Designing an antibody Fv against UPF0235 protein DCR71_04990

The target is UPF0235 protein DCR71_04990 from Dehalococcoidia.

Target sequence: MPLDLQNTDESHAKIAVQITPSASKNEVIGMQNDVLRIKISAPPVKGKANKELIDYLSHLLGISKDRLDIIKGHTSKNKLISIEGLSKISVLEKILSDTTR

Starting Fv, with VH and VL each numbered sequentially: VH: QVQLQQSGPELVRPGVSVKISCKGSGHNFTLVFMHWVRQSHVKSLEWIGVIDPRDGDTNYNQRFKGKATMTVDKSSSTAYLELARLTSEDSAIYYCSRSESFRRPELDYWGQGTTLTVSS VL: DIMLTQSPLSLPVSLGDQASISCRSSQGLLYYNGKTRLEWYLQKPGQSPKLLIYKASNRFSGVPDRFSGSGSGTDFILKISRVEAEDLGVYYCFQGYDDTLTFGGGTKLEIK

Structure prediction before any mutation:
């Protein structure tokens, strides 16, 4: 039985993310100390990096942007992201299984 | 039916601490965020902060850091707000409220409020 | 912090009147998902606030259709097409855009 079927918080995942804005391309770097590190191809001005982060996660997870929320760290490179309808394990499996370098 | 039941009114001396409780029923306590809001005659509604009951993670309004401490007890589905070193400026009605984690801050259910009076 | 400025502070009406309440934000509230993070709450005398409108224009469950929210950017309006006695109280706007959430100062809807 998958672990996330036994978890009472399956209706939403919470992941810690550290972004590096103004990169040449959006890219998942990996997981370090339970923090997901992501390069974002948008500058860190006027919410552009946040918008690009949400767009990128929506694409990687194959879900609507409406299911994504930055719940902490709107003005920080260190962010806490809520994802509706997926477990944390499922989110990380989808994001980290993408090995396109 | 979701219900948030708060502890009763408090009348306290300046300098002490008080702990207000908010017991939830009719929902899964670990699937929501719990917010605290105070209402005073001077400043009207002020958001104090939010706590995630799953791990106790908090986000405080900077104005209340050092004054307020939010905690939860998952086994009793209860959120707590502790207010330290009380002064007459802390006299207010304190509300708990909830939001779904993905629809913050849509505060869809509120407790009845706890009146705190700090006599000088 | 994002400041929300409501006007008027007090709005006297007769029952059956249309009412219009303004909320102005110190910055735009369009969130990264394309939805506006502005809400309206009603607090009737002696009661807790209750959610009326979310995402600037969506009525919460059970809210009558005489309530409508509109606006974009920094300027938002709550309209009540025909005021009823149960609508009297204090209306607050509220923003959920950044880490620190803030309320407007309130608009009291009362009988003139």
């Amino acid at each position: 039985m998958p672990l996330d079927l036994q978890n009472t918080d399956e209706s939403h995942a919470k992941i810690a993310v550290q972004i590096t804005p103004s990169a040449s391309k959006n890219e998942v770097i990996g997981m370090q100390n339970d923090v997901l590190r992501i390069k974002i191809s948008a500058p860190p001005v006027k919410g552009k990096a946040n918008k690009e982060l949400i767009d990128y996660l929506s694409h990687l997870l194959g879900i609507s942007k409406d299911r994504l929320d930055i719940i902490k760290g709107h003005t920080s490179k260190n962010k806490l992201i809520s994802i509706e309808g997926l477990s944390k394990i499922s989110v990380l499996e989808k994001i980290l299984s993408d090995t396109t370098r | 039916q979701v219900q948030l039941q708060q502890s009763g009114p408090e009348l306290v001396r300046p300098g002490v601490s008080v702990k207000i409780s908010c017991k939830g029923s009719g929902h899964n306590f670990t699937l929501v965020f719990m917010h605290w809001v105070r209402q005073s005659h001077v400043k009207s509604l002020e958001w104090i902060g939010v706590i995630d009951p799953r791990d106790g993670d908090t986000n405080y309004n900077q104005r209340f850091k050092g004054k307020a401490t939010m905690t939860v007890d998952k086994s009793s589905s209860t959120a707590y707000l502790e207010l330290a070193r009380l002064t007459s400026e802390d006299s207010a009605i304190y509300y708990c409220s909830r939001s779904e984690s993905f629809r913050r801050p849509e505060l869809d259910y509120w407790g009845q409020g706890t009146t705190l009076t700090v006599s000088s | 912090d994002i400041m929300l400025t409501q006007s008027p502070l007090s709005l006297p009406v007769s029952l059956g009147d249309q009412a219009s309440i303004s909320c102005r934000s110190s910055q735009g509230l369009l969130y990264y998902n394309g939805k506006t993070r502005l809400e309206w709450y009603l607090q009737k005398p002696g009661q807790s606030p209750k959610l009326l409108i979310y995402k600037a224009s969506n009525r919460f469950s059970g809210v009558p259709d005489r309530f409508s929210g509109s606006g974009s950017g920094t300027d938002f309006i709550l309209k009540i097409s025909r005021v009823e006695a149960e609508d009297l109280g204090v209306y607050y706007c509220f923003q959920g855009y950044d880490d620190t959430l803030t309320f407007g100062g309130g608009t009291k809807l009362e009988i003139k």

All structures and outcomes here are computed predictions rather than measurements, and real binding may differ.

The first design changes R to K at VH position 104 and Y to N at VL position 31. The arginine lies against target I71 and hydrogen bonds to its backbone, while the tyrosine hydrogen bonds to target D69, H74 and the I70 backbone. The design ranks lower than the start, which remains the running best. Neither replacement keeps a steady contact, probably because both have less reach, although VL Y32 takes over the bonds to target D69 and I70.

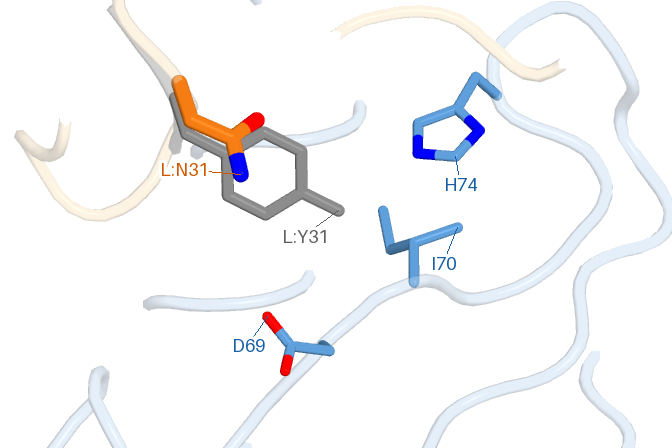
Y to N at VL 31 near target D69, I70 and H74, with the old side chain gray, the new one orange and target residues blue. The close-ups each come from a single predicted structure, whose polar contacts are dashed; only those that persist from model to model count as bonds in the text.

Next come D to E at VH position 52 and R to D at VH position 54. The aspartate forms a salt bridge with target K14, and the arginine touches target D9 and hydrogen bonds to H12. The calculation strongly disfavors the pair and finds no reliable binding arrangement. An added acid near target D9 may be repelled.

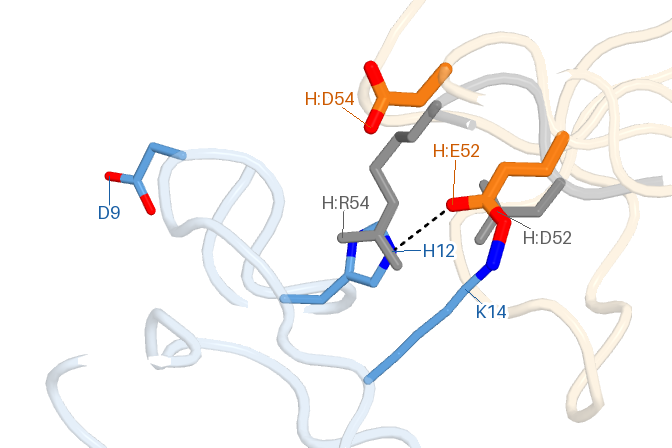
D to E at VH 52 and R to D at VH 54, with target D9, H12 and K14.

Another design changes T to Y at VH position 30 and S to E at VH position 101. The threonine only grazes target H12, whereas the serine hydrogen bonds to it. This is a much poorer predicted binder, with an uncertain placement. Glutamate may be unwelcome at a site already rich in acids, but the tyrosine could also be responsible.

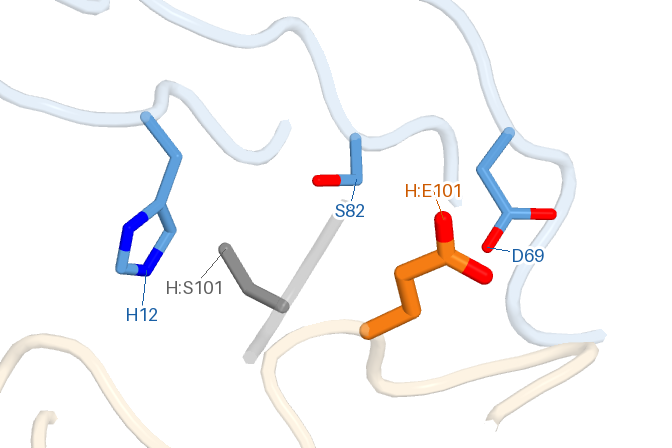
S to E at VH 101, overlaid on the earlier pose, with target H12, D69 and S82.

Now take R to N at VH position 54 with Y to W at VL position 31. The arginine contacts target D9 and H12, and the tyrosine bonds to target D69, I70 and H74. These edits are expected to hurt greatly. The Fv cannot be placed with confidence. Tryptophan is bulkier than tyrosine and lacks its hydroxyl, so it may not fit the same hydrogen bond network.

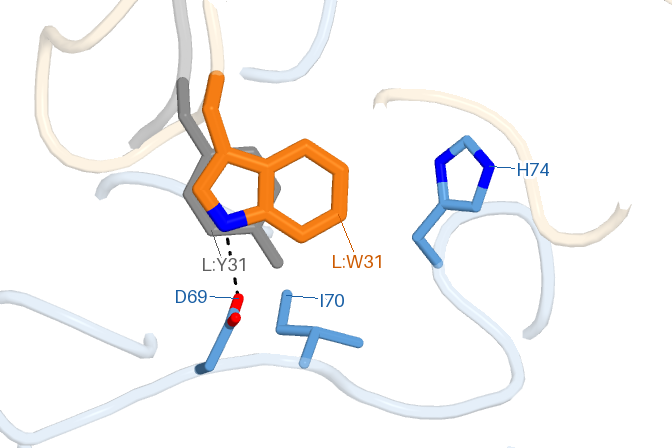
Y to W at VL 31, beside target D69, I70 and H74.

The next edits are S to T at VH position 101, which bonds to target H12, and R to D at VL position 37, which forms a salt bridge with target D69. The design ranks far lower and yields no dependable structure. Charge reversal is a plausible cause, since it would set one carboxylate against another.

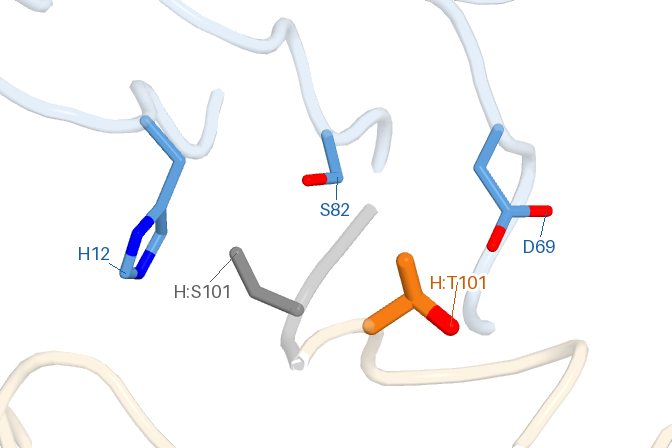
S to T at VH 101, overlaid on the earlier pose, with target H12, D69 and S82.

Consider D to N at VH position 57 and Y to L at VL position 32. The aspartate pairs with target K72. The tyrosine hydrogen bonds to N50 in a target helix and also rests against target G47, K51, I54, I70 and H74. Affinity is expected to fall sharply. The modelled complex is too uncertain to show why, though leucine offers less surface and no hydroxyl.

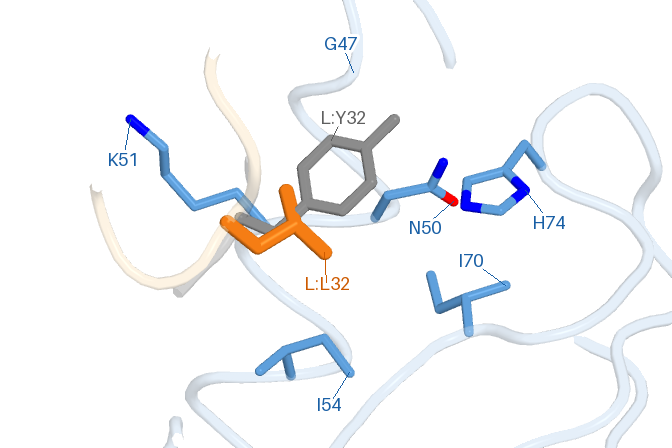
Y to L at VL 32, among target G47, N50, K51, I54, I70 and H74.

The following design changes F to W at VH position 33, which rests on target I71, and F to Y at VL position 60, which has no stable target contact. It is favored by the calculation and becomes the running best, carrying both edits forward. The tryptophan still meets target I71, and the tyrosine stays out of contact. A larger ring may cover the hydrophobic isoleucine better, but the contacts do not explain the gain.

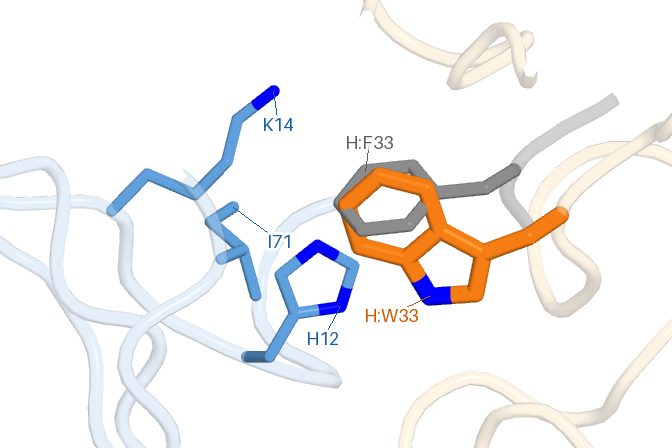
F to W at VH 33, with target H12, K14 and I71.

On this background, D becomes L at VH position 52 and R becomes S at VH position 54. The aspartate pairs with target K14, and the arginine bonds to the backbone of target D9 and H12. The result is a far poorer predicted binder. Leucine touches target K14 but cannot balance its charge, and serine only brushes H12. Losing both sets of polar interactions probably accounts for the drop.

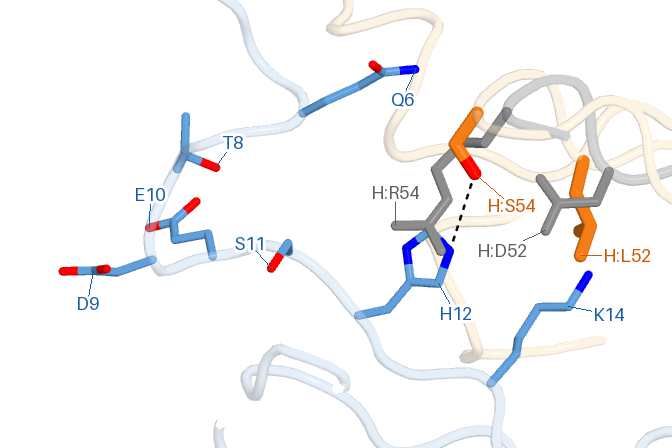
D to L at VH 52 and R to S at VH 54, near target D9, H12 and K14.

Next, W returns to F at VH position 33, against target I71, and R changes to Y at VL position 37, the partner of target D69. The design is heavily disfavored, and its binding mode is unresolved. Since the starting design accommodates phenylalanine, suspicion falls mainly on removing the positive charge opposite target D69.

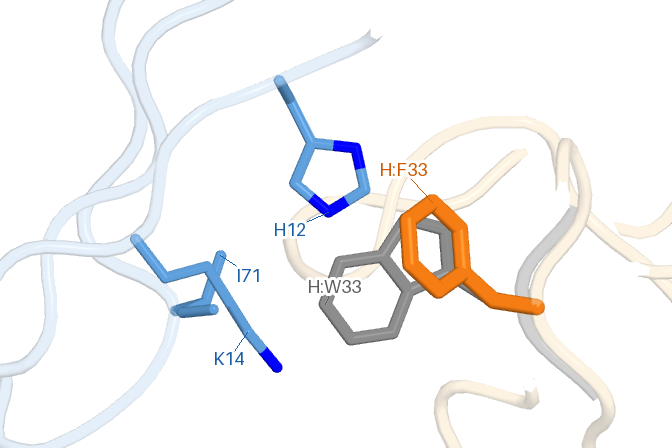
W to F at VH 33, overlaid on the earlier pose, with target H12, K14 and I71.

Another pair is N to Y at VH position 59 and N to R at VL position 33. The VH asparagine bonds to the target I71 backbone and touches K72, while the VL asparagine lies against target K65. The edits are expected to reduce affinity substantially, and no clear pose emerges. Arginine may repel target K65, or tyrosine may crowd the target strand.

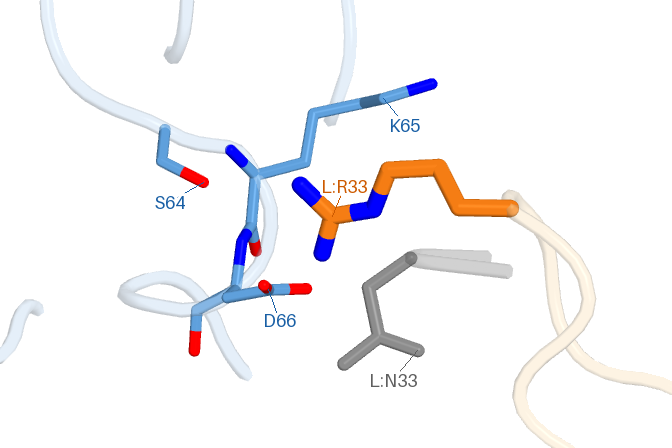
N to R at VL 33, overlaid on the earlier pose, with target S64, K65 and D66.

Now D changes to N at VH position 52 and D to S at VH position 57. Both aspartates form salt bridges with target K14, and the second also reaches target K72. This design ranks far below the running best, with no trustworthy placement. Neutralizing both acids at once may leave target K14 poorly compensated.

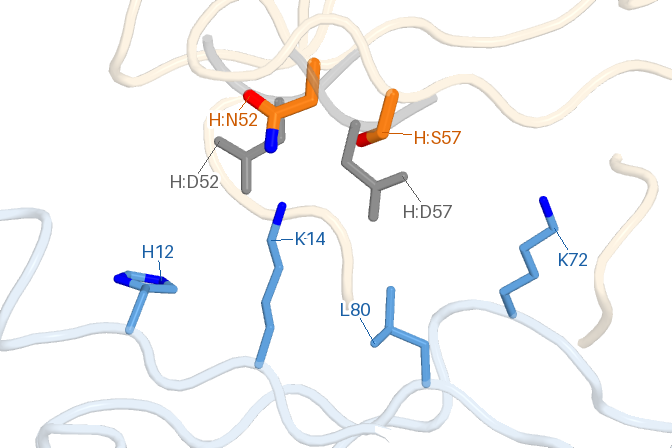
D to N at VH 52 and D to S at VH 57, with target H12, K14, K72 and L80.

The next design combines W to L at VH position 33, which contacts target I71, with R to Y at VL position 37, which pairs with target D69. The calculation strongly disfavors it. Neither new residue engages the target steadily. VH R104 picks up a salt bridge to target D69 and a bond to the I70 backbone, apparently too little to replace the lost ring and charge.

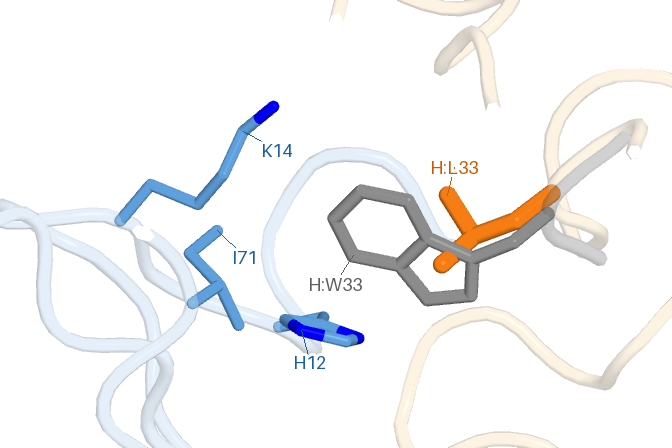
W to L at VH 33, with target H12, K14 and I71.

Take L to N at VH position 31 and D to E at VH position 52. The leucine skims target Q6, N7, T8 and S11, and the aspartate pairs with target K14. The combination is expected to hurt considerably. Glutamate keeps the salt bridge and asparagine grazes target D9, but VH R54 loses its bond to the target D9 backbone and VL Y32 leaves target G47. The longer acid may disturb the loop, although neither edit is isolated.

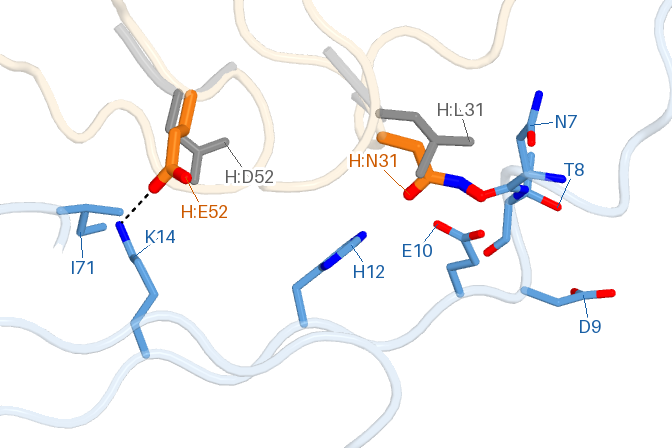
L to N at VH 31 and D to E at VH 52, near target T8, D9, H12 and K14.

In the third VH binding loop, S changes to M at position 101 and F to R at position 102. The serine now only brushes target H12, and the phenylalanine lies against target E84. This is a better predicted binder, and both edits enter the running best. Methionine packs against target H12, arginine keeps the E84 contact, and VH R104 gains a salt bridge to target D69. Longer reach toward the histidine and positive charge near the glutamate may both contribute.

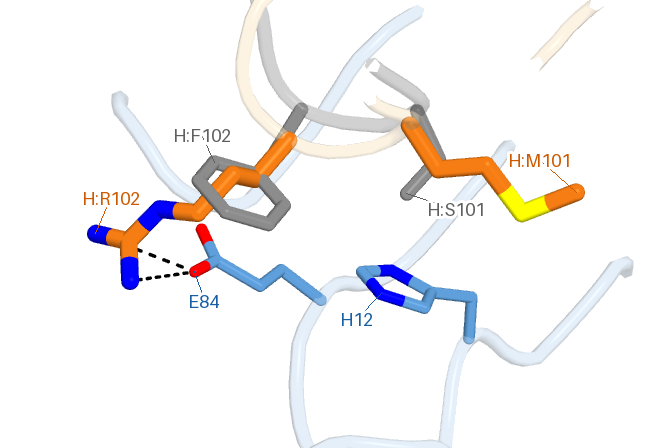
S to M at VH 101 and F to R at VH 102, with target H12 and E84.

From there, D changes to N at VH position 57 and R to D at VL position 37. The old residues form salt bridges with target K14 and D69, respectively. The design ranks much lower, and the prediction settles on no convincing complex. Again, an acid facing target D69 is a likely liability.

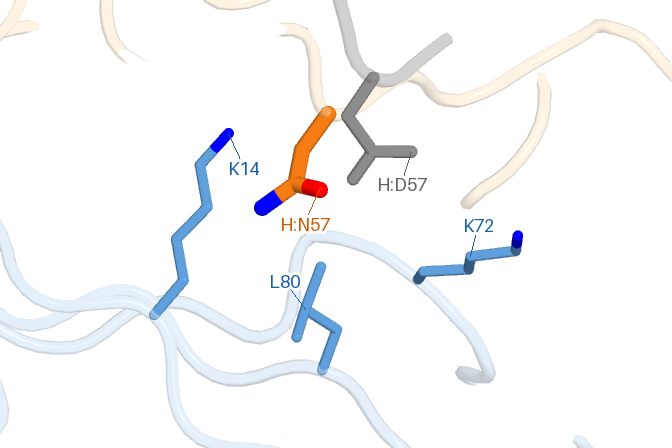
D to N at VH 57, with target K14, K72 and L80.

The next edits are D to W at VH position 57, the partner of target K14, and M to W at VH position 101, which rests on target H12. They are expected to enhance affinity, and both join the running best. VH W57 covers target K14, I71 and L80, while VH W101 spreads over target E10, H12 and E84. VH R54 shifts its backbone bond from target H12 to E10, and VH N59 replaces VH T58 in bonding to target K72. Broad aromatic packing seems to outweigh the lost salt bridge, though the credit cannot be divided.

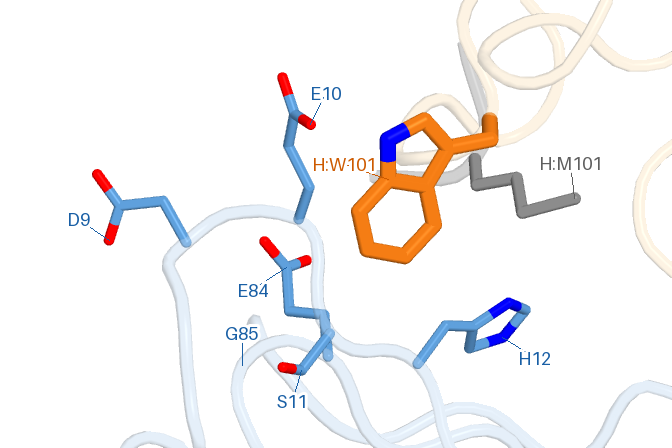
M to W at VH 101, near target E10, H12 and E84.

Consider D to W at VH position 52 and R to N at VH position 102. The aspartate pairs with target K14, while the arginine now forms a salt bridge with target E84 and bonds to the D9 backbone. Predicted binding is far poorer. Both replacements make only glancing contact, and VH L31, W33 and R54 also lose interactions. Removing the salt bridges probably hurts, and the large ring may displace its neighbors.

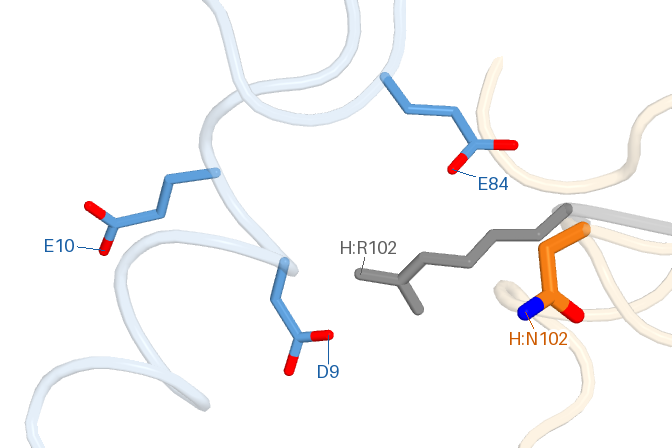
R to N at VH 102, with target D9, E10 and E84.

Another design changes R to F at VH position 54 and Y to L at VL position 32. The arginine bonds to the target E10 backbone, and the tyrosine bonds to target N50 while touching K51, I54, I70 and H74. The design ranks lower. Phenylalanine finds target H12, and leucine keeps most of the packing but loses the N50 bond and H74 contact. VH W101 also releases target E10, and VL K35 loses its salt bridge to target D66. Nonpolar contact apparently does not repay the missing polar bonds.

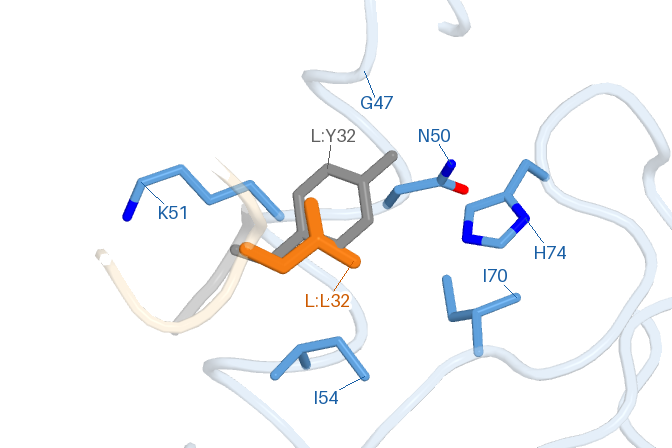
Y to L at VL 32, near target N50, K51, I54, I70 and H74.

The overall best design carries F to W at VH 33, D to W at VH 57, S to W at VH 101, F to R at VH 102 and F to Y at VL 60. It ranks far above the start, and its interface is predicted with confidence.

Its sequence: VH: QVQLQQSGPELVRPGVSVKISCKGSGHNFTLVWMHWVRQSHVKSLEWIGVIDPRDGWTNYNQRFKGKATMTVDKSSSTAYLELARLTSEDSAIYYCSRSEWRRRPELDYWGQGTTLTVSS VL: DIMLTQSPLSLPVSLGDQASISCRSSQGLLYYNGKTRLEWYLQKPGQSPKLLIYKASNRYSGVPDRFSGSGSGTDFILKISRVEAEDLGVYYCFQGYDDTLTFGGGTKLEIK

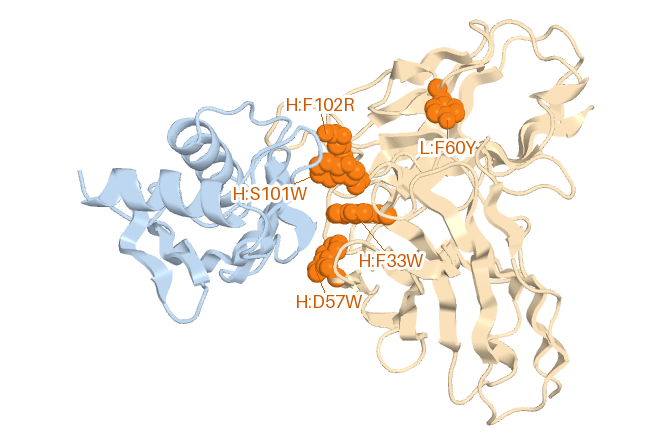
The final complex, with the target pale blue, the Fv pale orange and side chains that differ from the start as orange spheres.

Against this target, the predictions favor large aromatic side chains alongside matched charges. Tryptophans at VH 33, 57 and 101 cover the target strand residues H12, K14, I71, L80 and E84. The preferred charges are aspartate at VH 52 and 55 for target K14, arginine at VH 102 for target E84, arginine at VL 37 and VH 104 for target D69, and lysine at VL 35 for target D66.

The favored design also keeps its hydrogen bonding residues. VL Y31 engages target D69, I70 and H74, VL Y32 meets the target helix at N50, VL D99 holds the target loop at G73 and H74, and VH R54 reaches the target E10 backbone.

The predictions argue against replacing VH D52, even with glutamate, removing the arginine at VL 37 or VH 54, shrinking VH 33, or exchanging the tyrosines at VL 31 and 32. A salt bridge can be given up, as at VH 57, but here that is favored only when broad packing takes its place. Because every design combines two edits, these preferences for individual positions remain inferences.